# Nanobody variants against an archaeal DHHA1 domain-containing protein

The target was a DHHA1 domain-containing protein from Archaea.

Target sequence: MSPTLATALLYGIRSDTSDYTRDATREDFIAVSKLLPRVDLDLLSKIETPPISSETLDVLGEAIRNRRVIGSILISNVGYIEDRDSLVQAADYLLRLEGISTVLVFGILGDEIHMSARSNDVRVNIGKVMERAFRELGSAGGHPKAAGAKVPLGLFKAVKDKETLVRLVGDAVTKKFLEALGKPAEVLEERSTEEKKYS

Starting nanobody, numbered sequentially along the chain: QVQLVESGGGLVQAGGSLRLSCAASGSISNILQMGWYRQAPGKQRELVAAINSGDTPIYADSVKGRFTISRDNAKNTVYLQMNSLKPGDTAVYYCNLDSFGEGRIVDYWGQGTQVTVSS

In silico complex, binder last:
Amino acid sequence: MSPTLATALLYGIRSDTSDYTRDATREDFIAVSKLLPRVDLDLLSKIETPPISSETLDVLGEAIRNRRVIGSILISNVGYIEDRDSLVQAADYLLRLEGISTVLVFGILGDEIHMSARSNDVRVNIGKVMERAFRELGSAGGHPKAAGAKVPLGLFKAVKDKETLVRLVGDAVTKKFLEALGKPAEVLEERSTEEKKYS
Amino acid sequence: QVQLVESGGGLVQAGGSLRLSCAASGSISNILQMGWYRQAPGKQRELVAAINSGDTPIYADSVKGRFTISRDNAKNTVYLQMNSLKPGDTAVYYCNLDSFGEGRIVDYWGQGTQVTVSS
């Protein structure tokens, strides 16, 4: 077994068990003991902790700046992006904010709206929320704690001004997401007030 | 891990028809959508048609009424019937499959099949 293969297998076990803290079995530990002597530790380190790209850092900054908070729900429109993985990292980070249990981060990549959603509220299945909100418009769904969507711009393509397009997309996405969560229309007005408070 | 194989491309006269098919194989779970994109030389890849897990199709405006997407869920296969073809439909057509895995939408792409519509 090559060092590269051993490293990939070990990374898979660590990823699947959240670094041995969740769902780890005796068989997982036995497998680790057999793999570890053959592992390329320098390669494993590079895989586990890759550098954050400049684009991801910028997207995280926009996500923080643009956040709108309604109770325990955080929604952030980051505008145009180059890499949808930046949305995933931003959503994961923002879920750590004290008092927040549900996060949606979204942006425009090319001619599509890309969305990353997270929830640690046991009463919320974020996969089903994203399906209700967006499945009829594009790809949408996921798991109870993590979900996403990818929706064509459609009619929004007619909007030439980029700033206006970002705002209109943001309003539409936010409305559909909150409706799928079961929030009433007046919650949108309260969110605008709270957004000013945090800006 | 997931492989997409397109077939059915080729050369056709304007006004003609072609049927593309795309078979998905491998470890496939949590399929959200399958569909077709196309890319002409010097242009960005664009959505042509897609069909979600609830069998709802989506079409680009330029192909509505001419193209029909369908799928066979038992075989994880999607089809694109292309009628009334125009020279502007000339492109490489890519099969796409979106699934959810590892906390995000994971997209898979075929290698593409050339469609050429001569005038």

Every structure and binding outcome described here came from computation, and none was measured experimentally.

## The CDR2 and CDR1 contacts

The T56I change in CDR2 improved predicted binding over the starting design. T56 had formed a hydrogen bond with target E136, whereas isoleucine lay against helix residues R135 and E136. Binder I58 also lost its packing with target L137. Nonpolar contact with the aliphatic parts of these charged side chains may have outweighed both losses. This mutant became the reference.

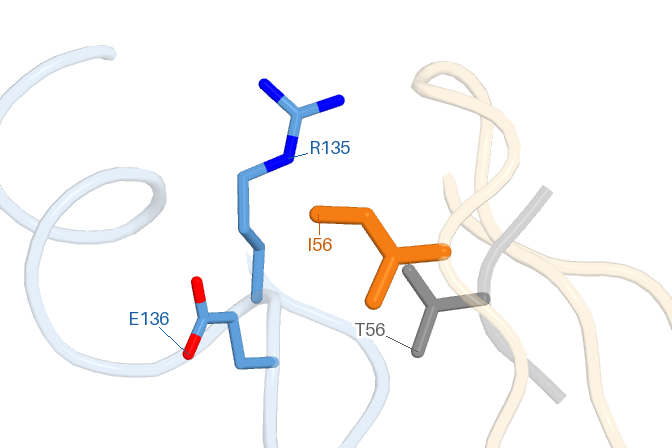
T56I beside R135 and E136, with the old side chain in gray, the new one in orange and target residues in blue. Dashes in these pictures mark polar contacts in a single prediction; the text counts only contacts that most of the models share.

With Q33S in CDR1, predicted binding was essentially unchanged. Glutamine had rested against target G138 and S139 and hydrogen-bonded to both the backbone and side chain of S139. Serine kept only the side-chain bond, while framework L47 gained contact with target P152. A small polar residue apparently sufficed, but the reference retained Q33.

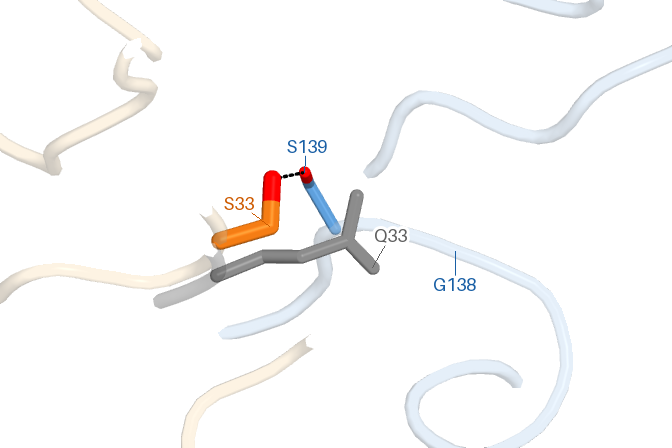
Q33S with target G138 and S139.

## CDR3 and accompanying CDR2 positions

R104K in CDR3 had a neutral predicted effect and was not adopted. Like arginine, lysine formed a salt bridge with target D85 and leaned on V88 in the same helix. Either long, positively charged side chain seemed to suit this site.

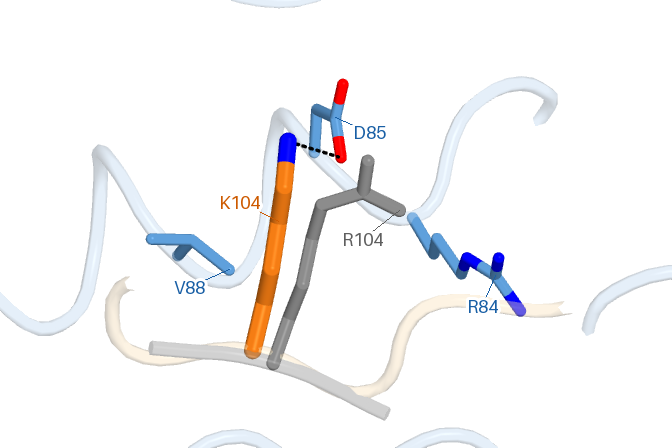
R104K near target R84, D85 and V88.

Combining I58V in CDR2 with F100I and R104L in CDR3 gave a far poorer predicted binder. The already marginal contact at position 58 disappeared. F100 had covered target G142, H143, A146 and A147, but isoleucine missed A146. L104 still met target V88 but could not pair with D85, and binder Q33 lost its bond to the S139 backbone. Reduced coverage and the missing salt bridge were both plausible causes.

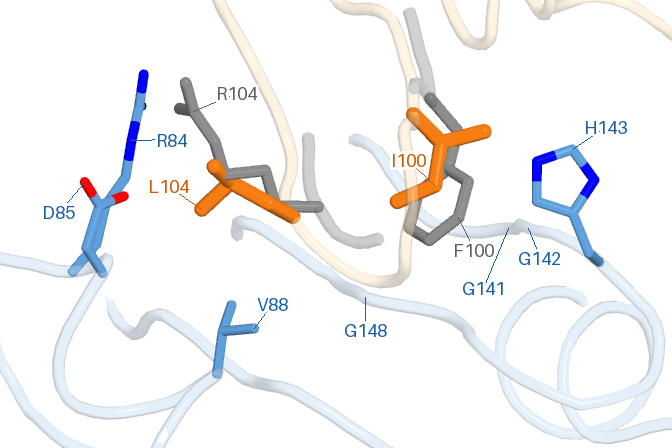
F100I and R104L with target residues including D85, V88, G142 and H143.

The predicted effect of D98R in CDR3 was negative. Aspartate had hydrogen-bonded to target S139 and formed a salt bridge with K150. Arginine kept the hydrogen bond but set a positive charge beside K150, which was probably unfavorable. Binder Q33 and Y37 lost bonds to the target's S139 backbone and E112, respectively, and new polar contacts from N30, N52 and D107 did not compensate.

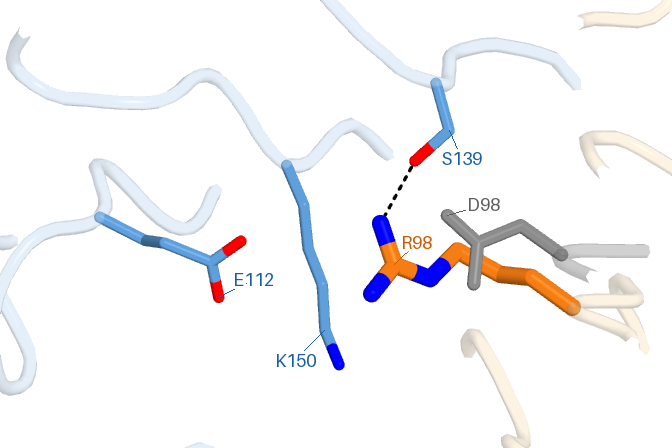
D98R among target E112, S139 and K150.

A mutant carrying S53D and I58P in CDR2 and F100L in CDR3 showed greatly reduced predicted binding. It could not be placed reliably on the target, so its contacts offered no explanation. In the reference, S53 had hydrogen-bonded to target R135, I58 had grazed E136 through G138, and F100 had covered the patch around H143. Proline might have distorted the binder's backbone, but no individual change could be blamed.

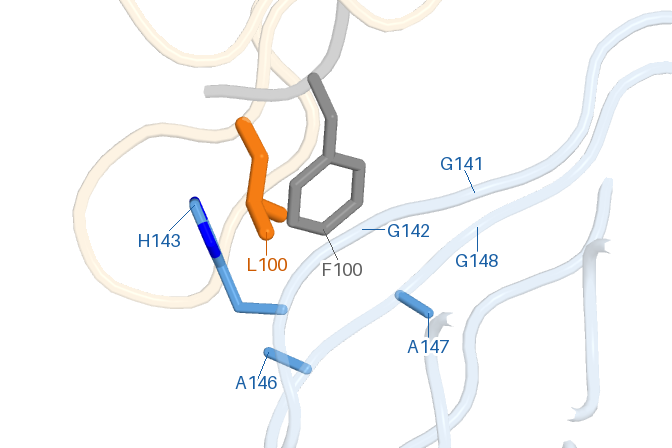
F100L with target G141 through H143 and A146 through G148.

D98G in CDR3 reduced predicted binding. Glycine made no lasting contact with the target, giving up the interactions with S139 and K150, although binder D107 gained a salt bridge to K150. The vacated space, or the greater backbone flexibility of glycine, may have contributed.

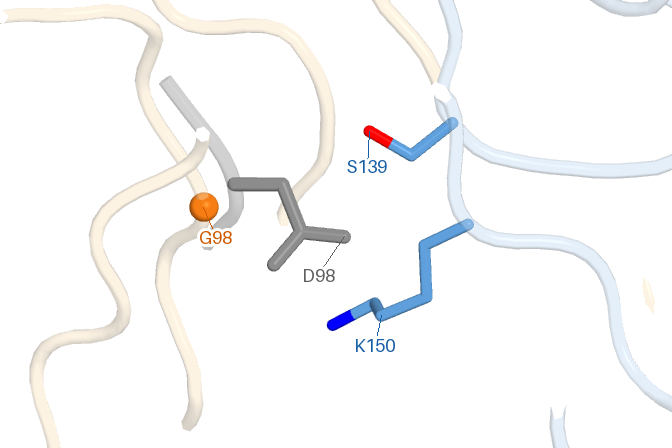
D98G beside target S139 and K150.

Together, G103E, I105L and D107E in CDR3 had a positive predicted effect. E103 preserved the backbone hydrogen bond to target R118, though its charge sat near D92. Leucine at 105 contacted target A149, where isoleucine had met both G148 and A149. D107 had paired with target R84 alone, while the longer glutamate lay along R84 and formed salt bridges with both R84 and K150, despite nearby E112. Binder L47 also gained contact with target P152, and I58 with L137 and P152.

The added reach at 107 was a plausible source of the gain, but it was not tested alone. All three changes joined T56I in the new reference.

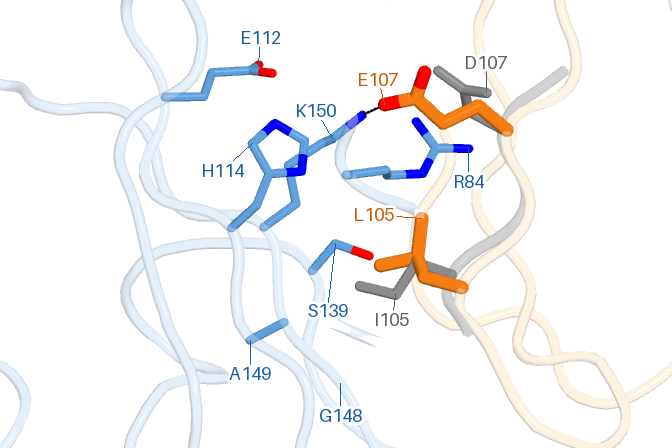
I105L and D107E with target residues including R84, E112, A149 and K150.

## CDR1, CDR3 and the glycine-rich strand

N30K and L32W in CDR1, with G101T in CDR3, produced a poorer predicted binder. Tryptophan extended the leucine's contact with target A140 and G141 to G142 and G148. However, K30 lost the asparagine's faint contact with G142 and H143, and T101 lost the glycine's backbone hydrogen bond to H143. Binder I58 also left target L137. The larger ring and new contacts elsewhere apparently did not offset these losses.

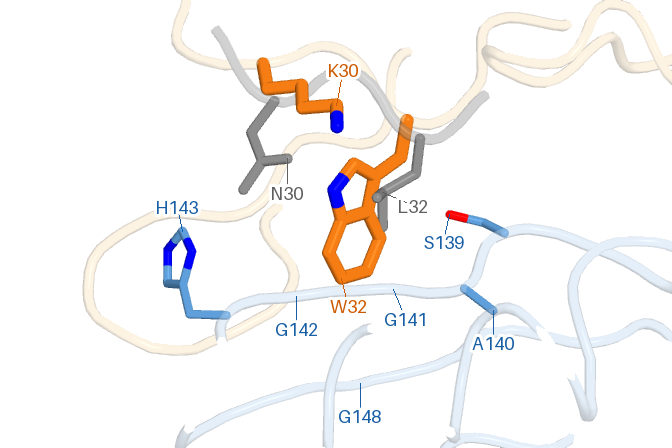
L32W and N30K along target S139 through H143 and G148.

Predicted binding stayed about level when Q33S (CDR1), I56L (CDR2) and D98A (CDR3) were combined, so the reference stood. S33 bonded to the side chain of target S139 instead of its backbone, and L56 kept the isoleucine's contact with E136. A98 only brushed S139 and K150, while binder N96 gained a hydrogen bond to K150. The D98 salt bridge was therefore dispensable in this setting, perhaps because E107 already paired with K150 and alanine was less flexible than glycine.

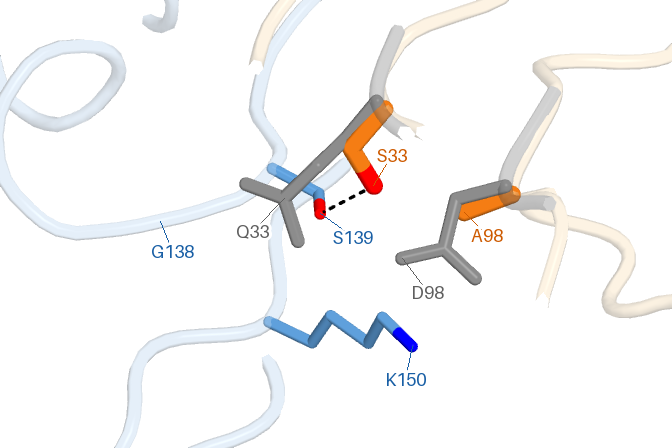
Q33S and D98A near target G138, S139 and K150.

For L32Q in CDR1 together with N96D and V106D in CDR3, the predicted effect was strongly negative. Glutamine kept the leucine's contact with target G141 but lost A140. D96 turned a marginal contact with target K150 into a salt bridge, and D106, like valine, scarcely reached R84. Binder I58 lost target P152. Weaker nonpolar packing, or crowding of acidic side chains near binder D98 and E107, may have outweighed the new ion pair.

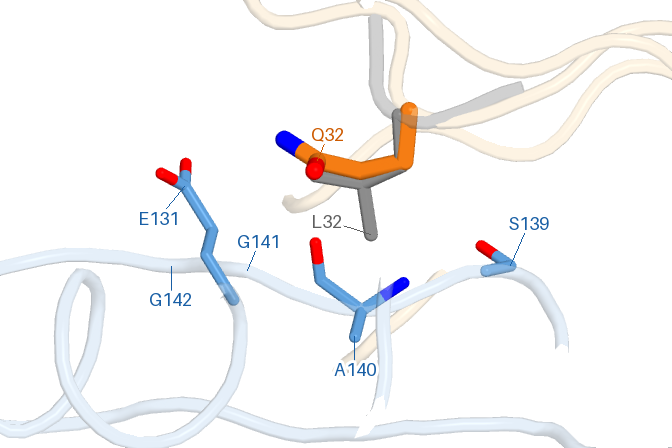
L32Q with target E131 and S139 through G142.

The mutant with N30Y in CDR1 and F100L and L105I in CDR3 was a much poorer predicted binder. Y30 lost the asparagine's slight contact with the target. L100 retained target G142 and H143 but no longer reached A146 or A147, and position 105 shifted from A149 to G148. Binder L32 also came away from A140 and G141. Because isoleucine at 105 had been tolerated in earlier references, the thinner packing at 100 and 32 was the likelier cause.

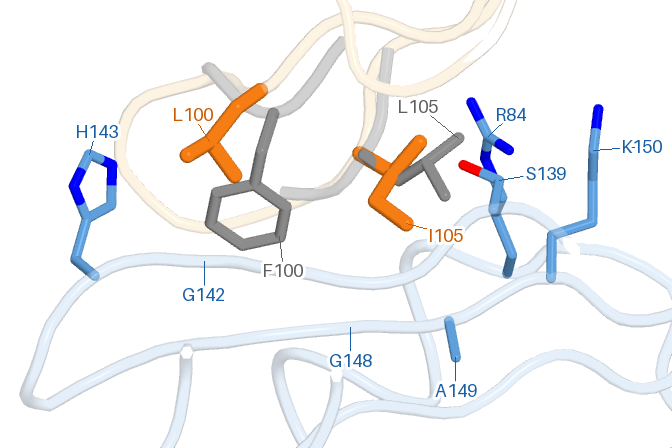
F100L and L105I with target residues including G142, H143, G148 and A149.

## CDR3 between the target's helix and strands

L105K in CDR3 sharply reduced predicted binding. Leucine had sat against target A149, whereas lysine merely grazed D85, and the nanobody shifted on the target. Binder Q33 lost its packing and backbone bond at S139, L32 left G141 while gaining S139 and A149, and D98 formed a salt bridge with R84. A positive charge was probably ill-suited to a nonpolar site flanked by target R84 and K150.

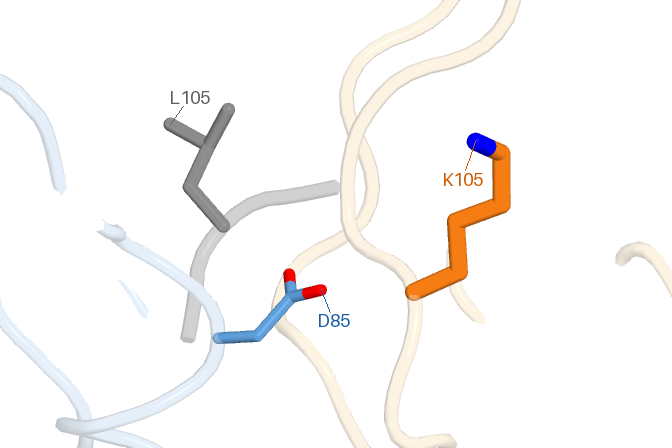
L105K near target D85, with the old binder laid onto the new pose.

Predicted binding fell with F100V, G101N and L105W, all in CDR3. V100 kept target G142 and H143 but lost A146 and A147, while N101 preserved the backbone bond to H143. Tryptophan reached beyond A149 to target R84, G148 and K150, yet binder L47 and I58 lost P152 and L137, respectively. Extra bulk at 105 may have displaced those contacts, or simply failed to make up for the smaller residue at 100.

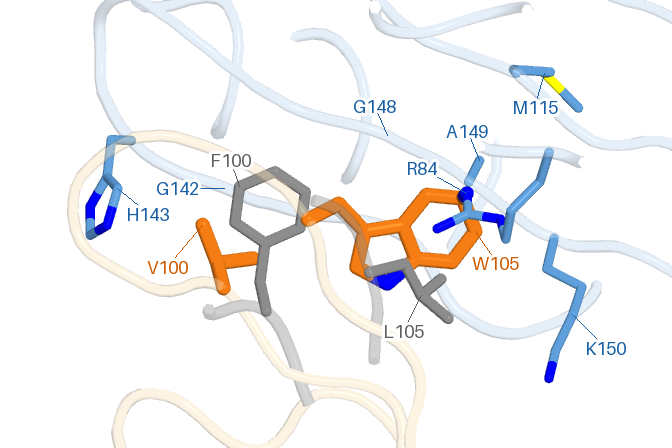
L105W and F100V with target residues including R84, G142, H143, A149 and K150.

Introducing I58N in CDR2 with E103L and L105I in CDR3 had a negative predicted effect. Isoleucine at 58 had rested against target L137 and P152, but asparagine only skimmed L137. L103 removed the like-charge pairing with target D92 and met V88, but lost the backbone bond to R118. I105 touched S139 and K150 as well as A149. Framework Y37 and L47 lost target K150 and P152, respectively, so loosening along this edge may have contributed.

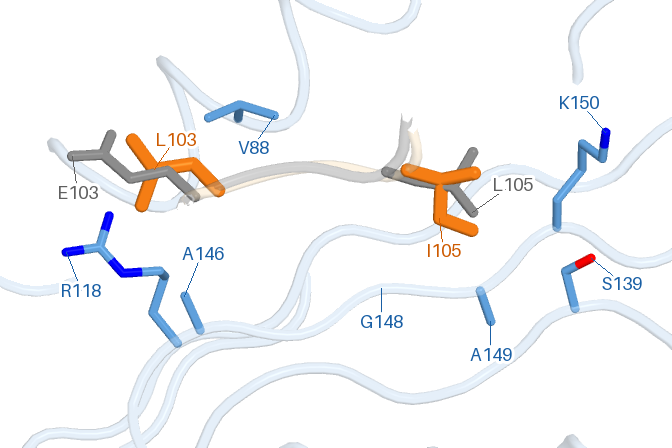
L105I and E103L with target residues including V88, R118, S139, A149 and K150.

F100Y, E103F and E107D in CDR3 together gave a poorer predicted binder. Tyrosine kept the phenylalanine's packing and added a hydrogen bond to the backbone of target A147. F103 retained the backbone bond to R118 without placing a charge near D92. The shorter D107 still paired with target R84 but lost its packing there and its salt bridge to K150. That loss was the most evident explanation, although the aromatic changes could not be excluded.

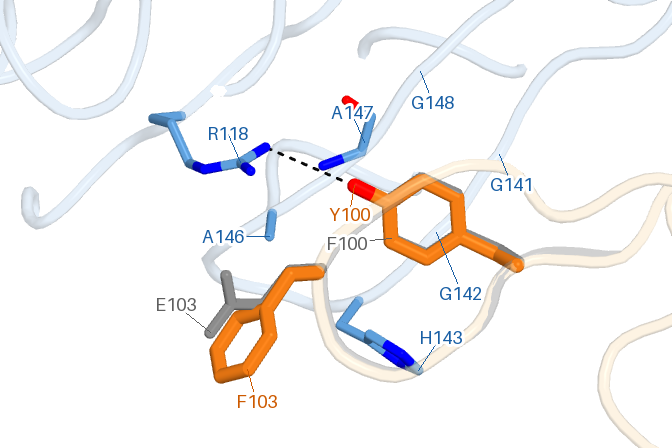
F100Y and E103F with target residues including R118, H143, A146 and A147.

## The complete interface

The best design overall carried T56I, G103E, I105L and D107E. It was a far better predicted binder than the starting nanobody, and its interface was modelled with confidence.

Final sequence: QVQLVESGGGLVQAGGSLRLSCAASGSISNILQMGWYRQAPGKQRELVAAINSGDIPIYADSVKGRFTISRDNAKNTVYLQMNSLKPGDTAVYYCNLDSFGEERLVEYWGQGTQVTVSS

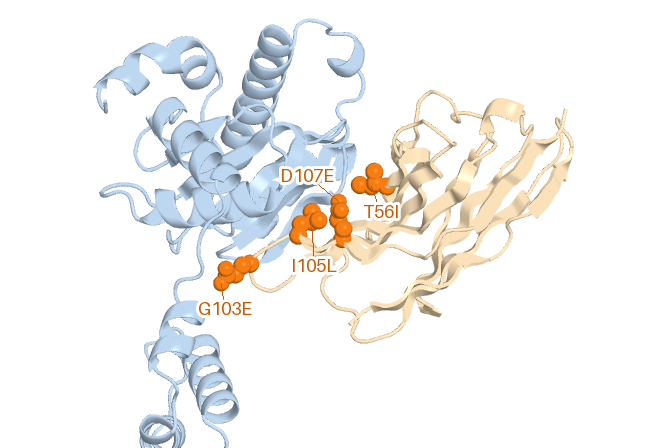
The final complex, with the target in pale blue, the binder in pale orange and side chains that differ from the start as orange spheres.

The predictions favored nonpolar coverage of the target's glycine- and alanine-rich strands, by binder L32 over A140 and G141, F100 over G142, H143, A146 and A147, and L105 against A149. Every mutant that replaced F100 had reduced predicted binding, though each also carried other changes. Beside these strands, the predictions favored isoleucine or leucine at 56 against target E136, and were consistent with keeping nonpolar I58 and L47 at the L137 and P152 patch.

Around this core, the favored design placed glutamate at 107 to reach target R84 and K150, and arginine at 104 to pair with D85, where lysine served about as well. Glutamine or serine at 33 suited target S139. Aspartate at 98 engaged S139 and K150, although alanine was tolerated in one combination. Binder residues 101 and 103 bonded to target H143 and R118 through their backbones.

The clearest changes to avoid were lysine at 105 and arginine or glycine at 98, each of which reduced predicted binding on its own. With less certainty, the predictions also disfavored smaller aliphatic residues at 100, polar residues at 32 or 58, and additional acidic residues at 96 and 106.